Interviewer: What is the target?

Designer: It is a DUF4412 domain-containing protein from a Bacteroidota bacterium, and the sequence may be just one domain. Every structure and outcome here is a computational estimate, and none has been measured.

Interviewer: The target sequence is: MIRILFTTLIFLTFTSFMPPKEKESFEGIITYKITFIPKPGNEEYTKHQSQKFGKSLILSVYKNGNFKREYPFSGMLFGTDFSIYMQQLNRLYTKMRNNDTIKASDCAKNTLIQKEETEKEDAIINGVACKSYFISGGDARSKQPTSLHYFYPVGKEYIDWKLYANFNDMFYNKLVLKMQAPYYKLIMESIKYSVVYELEKIEPKKLTPDVINFPKGKPVKEL

The starting minibinder is: MKDFDKKELEKFRKMAEEAKKSAEAFIKSWDKLDDDERYRFEAFLEKNVPNSEANKIVDIIEEHE

The two are predicted to dock like this:
Amino acid sequence: MIRILFTTLIFLTFTSFMPPKEKESFEGIITYKITFIPKPGNEEYTKHQSQKFGKSLILSVYKNGNFKREYPFSGMLFGTDFSIYMQQLNRLYTKMRNNDTIKASDCAKNTLIQKEETEKEDAIINGVACKSYFISGGDARSKQPTSLHYFYPVGKEYIDWKLYANFNDMFYNKLVLKMQAPYYKLIMESIKYSVVYELEKIEPKKLTPDVINFPKGKPVKEL
Amino acid sequence: MKDFDKKELEKFRKMAEEAKKSAEAFIKSWDKLDDDERYRFEAFLEKNVPNSEANKIVDIIEEHE
């Protein structure tokens, strides 16, 4: 009887002292400035390529792992309007500005071949200490980047890497596992130019589910 | 970007018309272009081809890549 009562009491006290819930993944809106930097001889080519995204990215991040990228300054024909990641499906849906067909892609696919990955020098961005992580890979003749250099805060916003474990495209699952945070700066290198994303604003807030839904009545095409 | 000359316009118009008939034939021509020629073809579509037709050609390119 004493052993049973003591065991019951210990069990009840253990449930009272269970560790707090896991940290919740960041939810909110992040705004980035986008800068296209041509390498010598590629100024006009780079100006044309900059129409794909323009000068600003608005990233809406949802607690369940969904996210939306909006490019309000992208060009007319080749500009991206928005893209939406549906975490439960592991699929990215992209709307080009003047094309009513939504393009769907499987985020488990990655056509880049990794060559190198390493930590790089720390930086201070907006007064916040950031670590950095570098990964190289890709096809030299591709429009895809040849390297990605992320800068991310330590001890600030948290991203649950498990939400993106199946997101293999552009090594995203590896990058989120390393960072476990949103990036404050990203440098995407290509053979002809660089693209630099720089944090302008980060605003924690609850987001409505309606931002996740596709515009209804538009055709969807698999890539 | 420099203006399109006559030969370039004829080539790009022919490519755009071929895309209406055969995505496969268009892709053969597209694959022969270097990056600068591809950029110029994309600028040609934006400036000289109706949006609905240009989008179909862009879709062919994206499916190929």
């Amino acid at each position: 009887m004493i052993r049973i009562l003591f065991t019951t009491l210990i069990f009840l006290t253990f449930t009272s002292f269970m560790p707090p819930k896991e940290k919740e993944s960041f939810e909110g809106i992040i705004t980035y400035k986008i800068t296209f930097i041509p390498k010598p001889g590629n100024e006009e080519y780079t100006k044309h390529q900059s129409q794909k995204f323009g000068k600003s990215l608005i990233l809406s991040v949802y607690k369940n792992g969904n996210f939306k990228r909006e490019y309000p300054f992208s060009g007319m024909l080749f500009g991206t309007d928005f893209s939406i990641y549906m975490q439960q499906l592991n699929r990215l849906y992209t709307k080009m500005r003047n094309n009513d067909t939504i393009k769907a892609s499987d985020c488990a696919k990655n056509t880049l071949i990794q060559k190198e990955e390493t930590e790089k020098e720390d930086a201070i961005i907006n007064g916040v200490a950031c670590k950095s992580y570098f990964i190289s890979g890709g096809d030299a003749r591709s429009k895809q980047p040849t390297s990605l250099h992320y800068f991310y805060p330590v001890g600030k916003e948290y991203i649950d890497w498990k939400l993106y474990a199946n997101f293999n495209d552009m090594f995203y699952n590896k990058l989120v596992l390393k960072m476990q945070a949103p990036y404050y700066k990203l440098i995407m290198e290509s053979i002809k130019y660089s693209v630099v994303y720089e944090l302008e604003k980060i605003e924690p807030k609850k987001l409505t589910p309606d931002v996740i839904n596709f515009p209804k009545g538009k055709p969807v095409k698999e890539l | 970007m420099k203006d399109f000359d006559k030969k370039e316009l004829e080539k790009f118009r022919k490519m755009a018309e071929e895309a209406k008939k055969s995505a496969e034939a268009f892709i053969k021509s597209w694959d022969k272009l270097d990056d600068d020629e591809r950029y110029r073809f994309e600028a040609f579509l934006e400036k000289n081809v109706p949006n609905s037709e240009a989008n179909k050609i862009v879709d062919i390119i994206e499916e190929h890549e």

Where does it sit?

Designer: The target's site includes a helical stretch with E44, Y45, H48 and K52, a greasy loop with L77 and F78, a polar loop with N98 and N99, and lysines such as K103, K192 and K221. The binder meets it mainly through helices 3 and 4.

Interviewer: Start with the binder edits D35P/E63Y. D35 and E63 form salt bridges with the target's K192 and K221, respectively.

Designer: That candidate scores below the start, and its pose is uncertain. Losing both charge pairs could be responsible, as could proline in helix 3. The starting design remains the current lead.

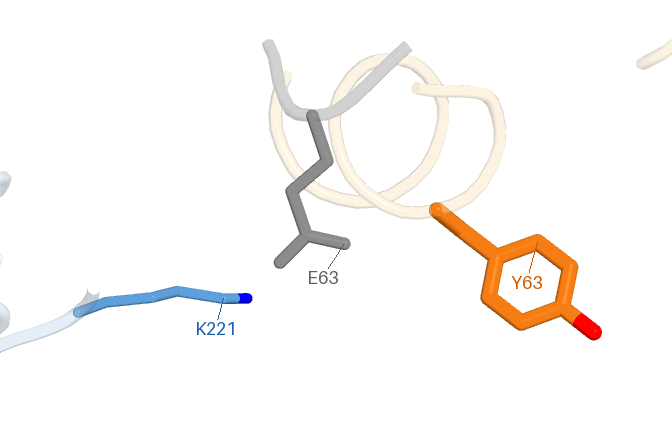
E63Y is overlaid on the earlier pose near K221, with the old side chain gray, the new one orange and target residues blue. Here and below, any dashes link polar atoms that lie close in one sampled model; a bond that most other predictions lack is treated as absent in the text.

Interviewer: What about K2R? The binder's K2 is in a loop, with no stable target contact.

Designer: It is predicted to be tolerated, with no real change. Arginine finds no lasting partner either, so the lysine stays.

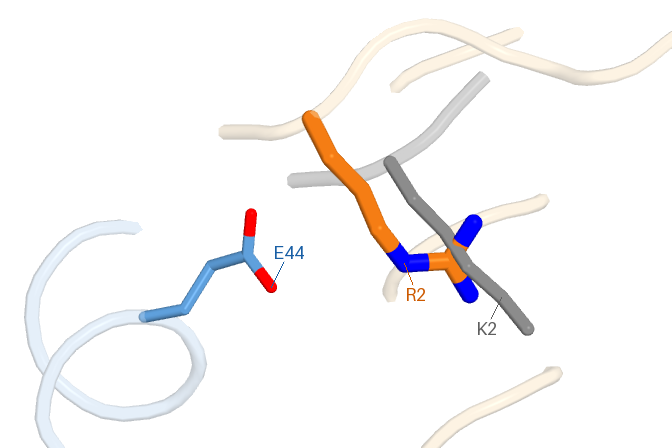
K2R is shown with the target's E44.

Interviewer: And V58W, where the helix 4 valine rests on the target's F78?

Designer: Predicted affinity decreases, and no reliable pose emerges. Tryptophan may be too bulky for the space, so valine stays.

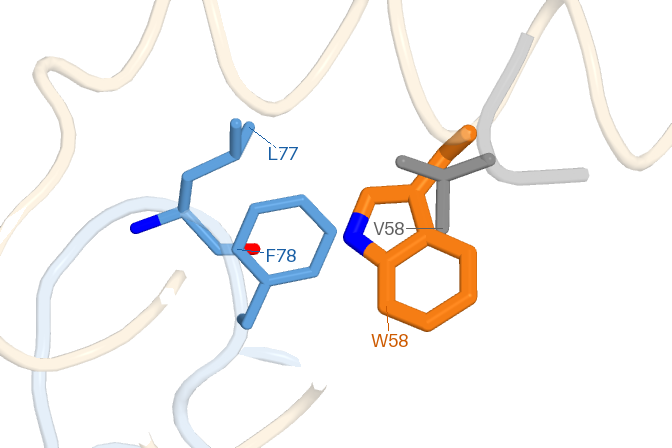
V58W is overlaid on the earlier pose beside the target's L77 and F78.

Interviewer: E63N alters the glutamate that pairs with the target's K221. How does it fare?

Designer: It is predicted to bind better and becomes the current lead. N63 hydrogen-bonds to the target's N99 and makes a backbone hydrogen bond with K221. The binder's E62 loses its salt bridge to the target's K103 but settles against M96, and the binder's E46 reaches the target's F78. A short amide, able to donate and accept hydrogen bonds, seems to suit this polar corner.

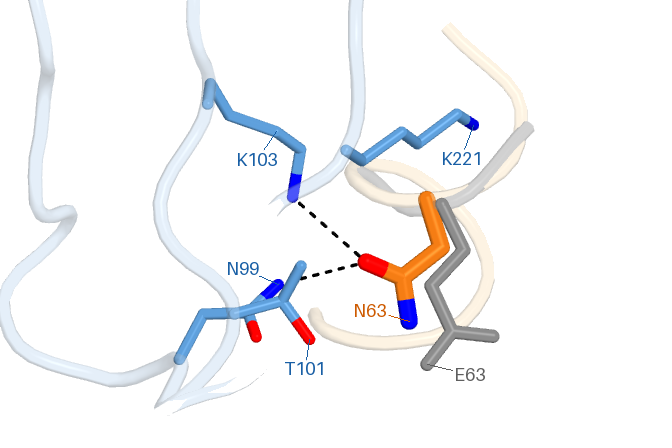
E63N is shown in the new pose with the target's N99, T101, K103 and K221.

Interviewer: Take E42R/N63I. E42, in helix 3, hydrogen-bonds to the target's H48 and touches F78, while N63 has the bonds you just described.

Designer: This scores far below the current lead and is dropped. The pose is too uncertain to read. Arginine brings positive charge toward the target's K52, and isoleucine's side chain cannot hydrogen-bond, so either might be at fault.

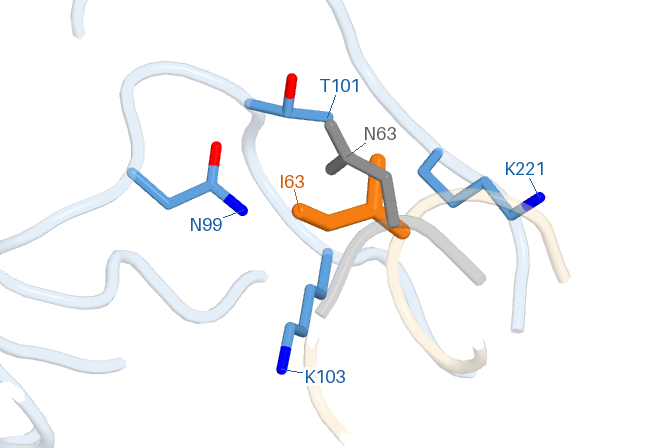
N63I is shown with the target's N99, T101, K103 and K221.

Interviewer: What of N51K/D59Q? Both are in helix 4, where N51 has no steady partner and D59 lies against the target's N99.

Designer: Predicted affinity increases, and both edits are carried forward. Q59 still touches N99 and adds a hydrogen bond to the target's N98 backbone, while K51 makes no regular contact. Glutamine's longer reach is a plausible reason, though neither edit is tested alone.

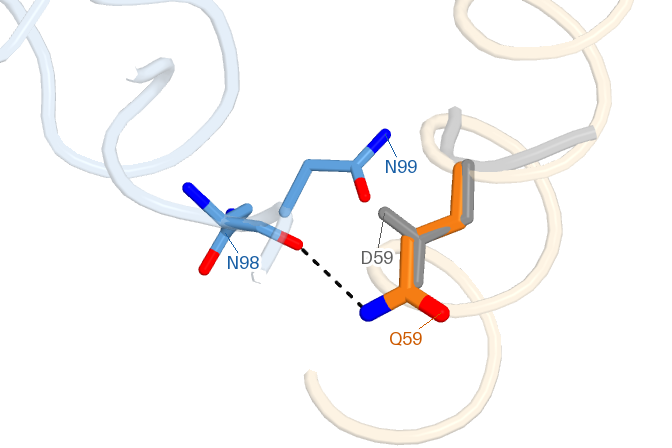
D59Q is shown with the target's N98 and N99.

Interviewer: Consider D36L/E46S in helix 3. D36 forms a salt bridge with the target's K192, and E46 hydrogen-bonds to Q51 and leans on F78.

Designer: The pair is predicted to be severely damaging and is discarded. No dependable pose is found. Leucine cannot pair with lysine, and serine is probably too short to replace glutamate, but their effects cannot be separated.

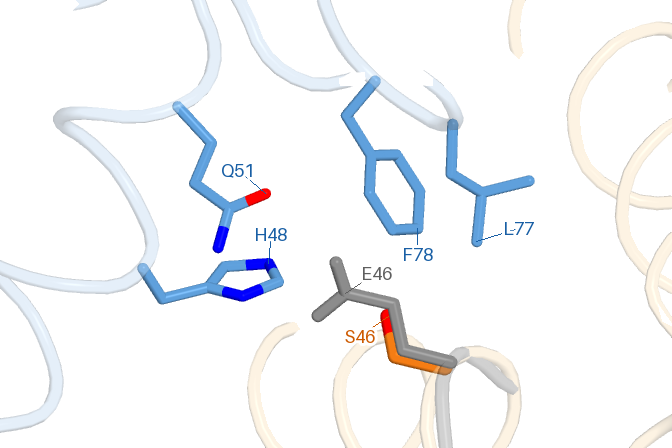
E46S is shown with the target's H48, Q51, L77 and F78.

Interviewer: And Y39M? That helix 3 tyrosine lies against the target's E44, Y45 and H48.

Designer: This is predicted to stabilize the complex, giving a new lead. Methionine touches the same residues. The binder's D35 and E42 gain salt bridges to the target's K192 and K52, although the binder's M1 and E46 each give up a contact. A slimmer, flexible side chain may let the helix seat better.

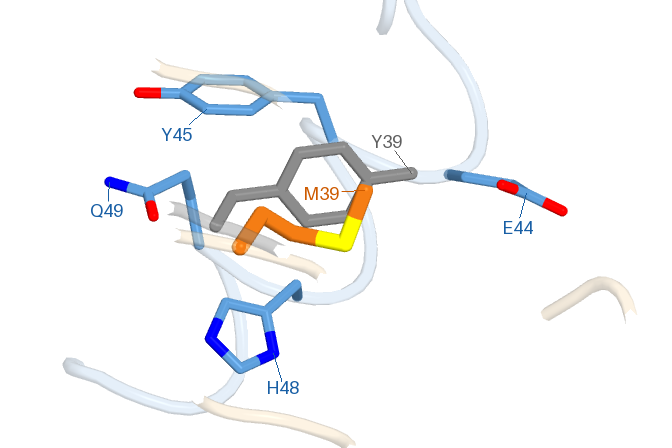
Y39M is shown with the target's E44, Y45, H48 and Q49.

Interviewer: What does V58F do? The valine now touches the target's L77 and F78.

Designer: It is predicted to bind much worse, so valine stays. Phenylalanine touches the same pair, but the binder's E42 loses hold of the target's K52 and F78. As with tryptophan, I suspect too much bulk, here shifting the neighboring helix.

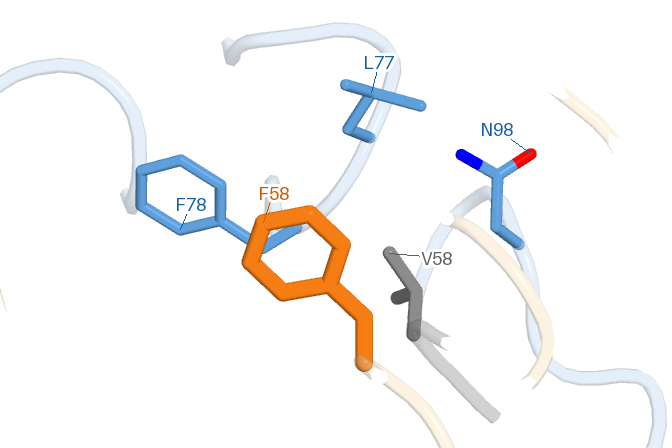
V58F is shown with the target's L77, F78 and N98.

Interviewer: How about Q59L/E62M in helix 4? Q59 bonds to the target's N98 backbone and touches N99, while E62 rests on M96 and hydrogen-bonds to N99.

Designer: Predicted affinity decreases sharply, the pose becomes unreliable, and neither edit is kept. Both put hydrophobic side chains against a polar loop, probably leaving its hydrogen-bonding groups unsatisfied.

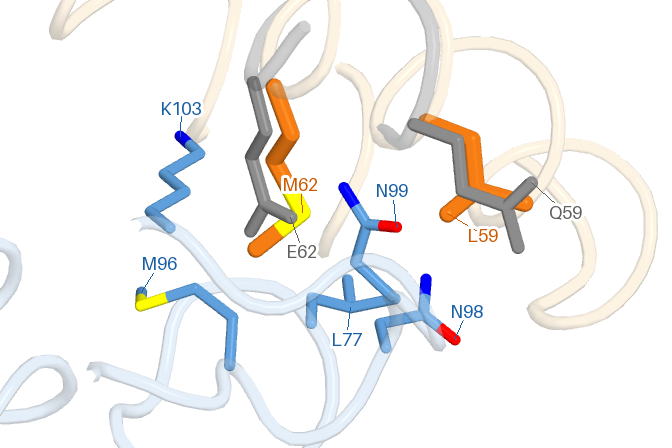
E62M and Q59L are shown with the target's L77, M96, N98, N99 and K103.

Interviewer: Take E42M/N63H. E42 engages the target's H48, K52 and F78, and N63 bonds with N99 and K221.

Designer: It scores far below the current lead, which stands. The model cannot place it with confidence. Methionine cannot make the salt bridge, and histidine may fit poorly where asparagine sat, but the cost could come from either.

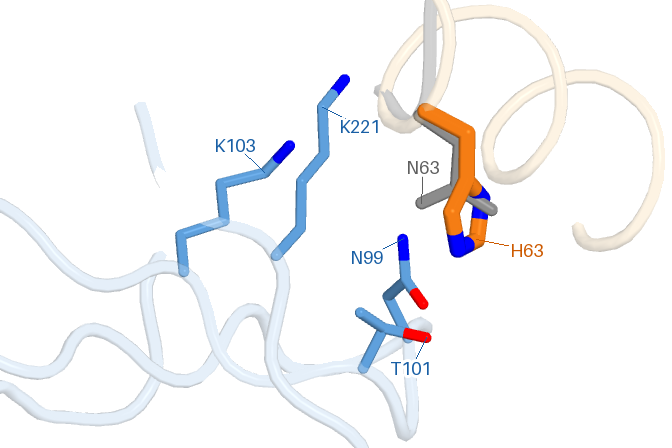
N63H is overlaid on the earlier pose near the target's N99, T101, K103 and K221.

Interviewer: And K2F/D36Y? K2 now makes a backbone hydrogen bond with the target's E44, and D36 only grazes Y45 and K192.

Designer: These are predicted to be tolerated, about level with the current lead, and are not adopted. F2 lies against E44 and Y36 hydrogen-bonds to it. The new contacts may simply offset the lost ones.

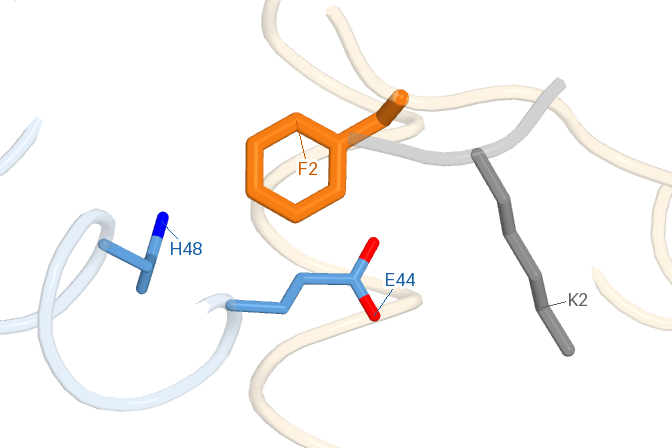
K2F is shown with the target's E44 and H48.

Interviewer: What about E65I? The binder's terminal glutamate just brushes the target's K221 and L223.

Designer: Predicted affinity is essentially unchanged, so the lead stands. Isoleucine is equally peripheral, and a new hydrogen bond from the binder's N63 to the target's K103 brings no clear benefit.

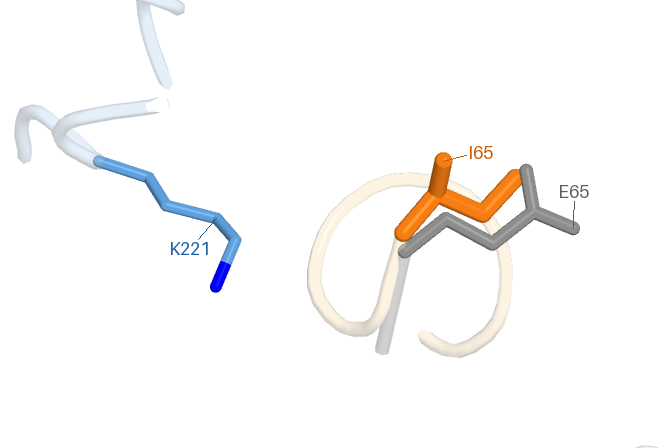
E65I is shown with the target's K221.

Interviewer: Consider K2R/D5T in the opening loop. K2 has its backbone bond with the target's E44, and D5 has no consistent contact.

Designer: The pair is predicted to be advantageous and joins the current lead. R2 keeps the backbone bond and adds packing and a salt bridge with E44, which the binder's M1 also touches. T5 has no steady partner. The salt bridge may help, but K2R alone was neutral in the starting design, so D5T or the intervening edits could matter.

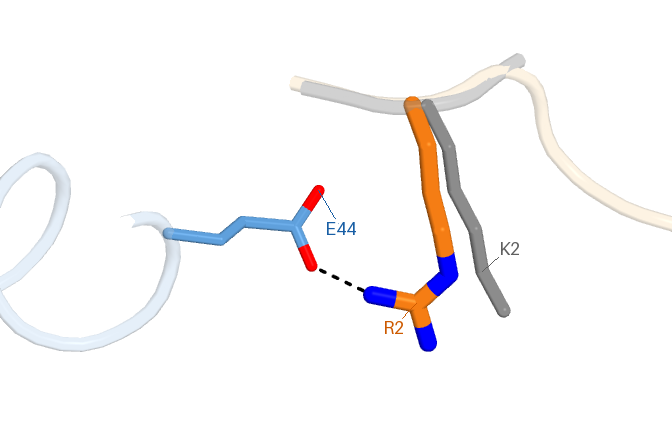
K2R is shown with the target's E44.

Interviewer: How does N55K fare? This helix 4 asparagine touches and hydrogen-bonds to the target's N98.

Designer: It scores above the current lead and replaces it. K55 still touches N98, though hydrogen bonds to that residue from binder positions 55 and 59 disappear. The binder's L45 now meets the target's F78, and the binder's E46 touches the target's M76 and bonds to the L77 backbone. The gain may come from closer seating on the greasy loop.

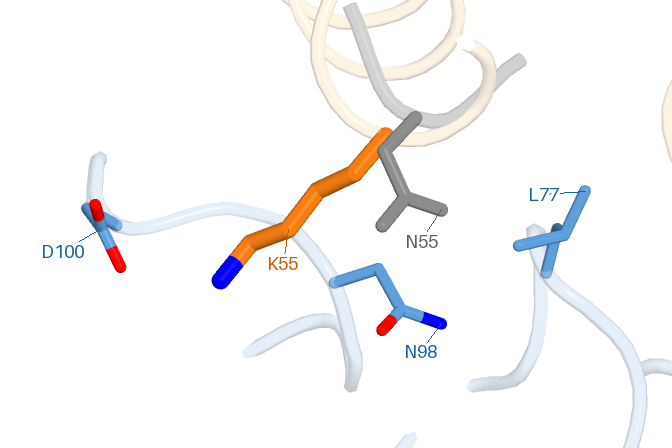
N55K is shown with the target's L77, N98 and D100.

Interviewer: And E46K, at the glutamate making those M76 and L77 contacts?

Designer: It is predicted to destabilize the complex greatly, so glutamate stays. Lysine hydrogen-bonds to the target's Q51 instead, and the binder's L45, I61 and E62 all lose the target's F78. Lysine's side chain cannot accept a backbone hydrogen bond, which may loosen the grip on the whole loop.

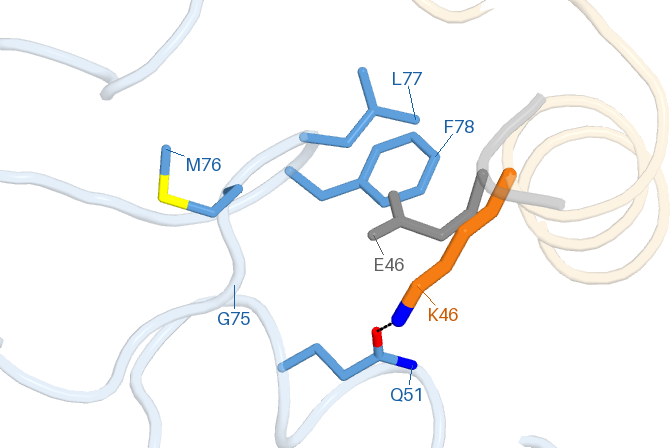
E46K is shown with the target's Q51, G75, M76, L77 and F78.

Interviewer: What of E65F? The glutamate there barely reaches the target's K221.

Designer: It scores about level with the current lead and is left out. The ring only skims the target's K221 and L223, suggesting again that this end contributes little.

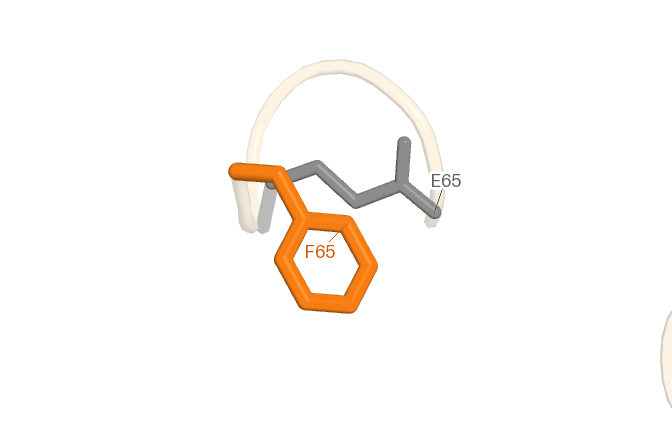
E65F is shown with no target residue close enough to draw.

Interviewer: And M39I, where methionine rests on the target's E44, Y45 and H48?

Designer: It is predicted to bind far worse, and methionine stays. Isoleucine keeps Y45 and H48 but trades E44 for Q49, and the binder's D35 and E42 lose their salt bridges to the target's K192 and K52. Branching close to the backbone, which neither methionine nor tyrosine has, may disturb how the helix sits.

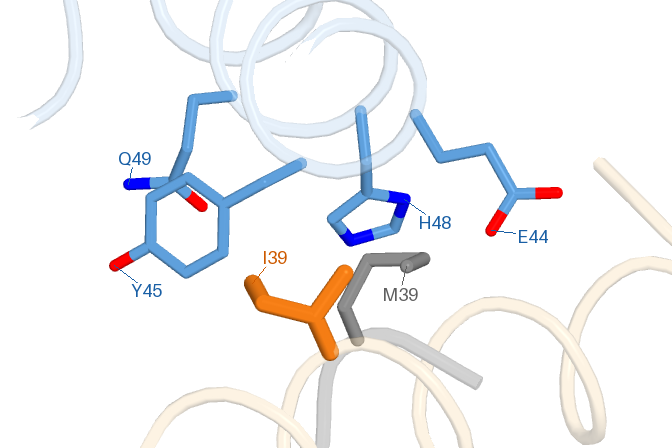
M39I is shown with the target's E44, Y45, H48 and Q49.

Interviewer: Which design comes out best overall?

Designer: The one carrying K2R/D5T/Y39M/N51K/N55K/D59Q/E63N. It scores far above the start, with a confidently predicted interface.

Its sequence is: MRDFTKKELEKFRKMAEEAKKSAEAFIKSWDKLDDDERMRFEAFLEKNVPKSEAKKIVQIIENHE

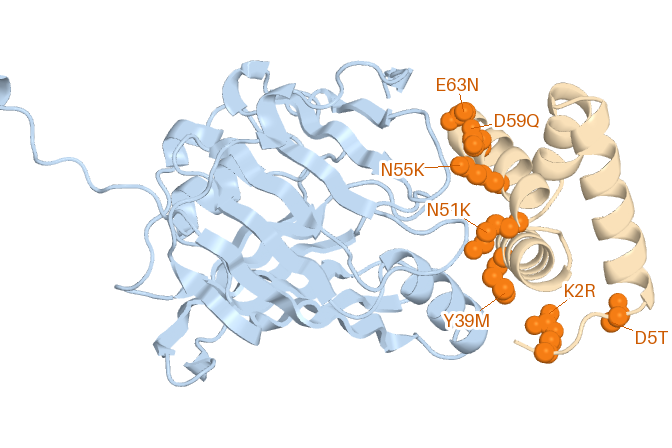
The final complex shows the target in pale blue, the binder in pale orange and the changed side chains as orange spheres.

Interviewer: So what does this target want from a binder?

Designer: The predictions favor close packing around the target's L77 and F78, with a small valine at binder position 58, glutamate at 46 to bond to the loop's backbone, and support from L45, A54 and I61. Against the target's helix they favor flexible methionine at 39, flanked by the binder's D35 and E42 pairing with the target's K192 and K52.

Along the target's N98 and N99, they favor lysine at binder position 55 and polar side chains at 59, 62 and 63, with asparagine at 63. Arginine at 2 can pair with the target's E44, while position 65 seems indifferent. The evidence for 35, 42, 59 and 62 comes only from paired edits, so it is less certain.

They disfavor aromatic bulk at 58, isoleucine at 39, lysine at 46 and, more tentatively, hydrophobic replacements facing the polar loop.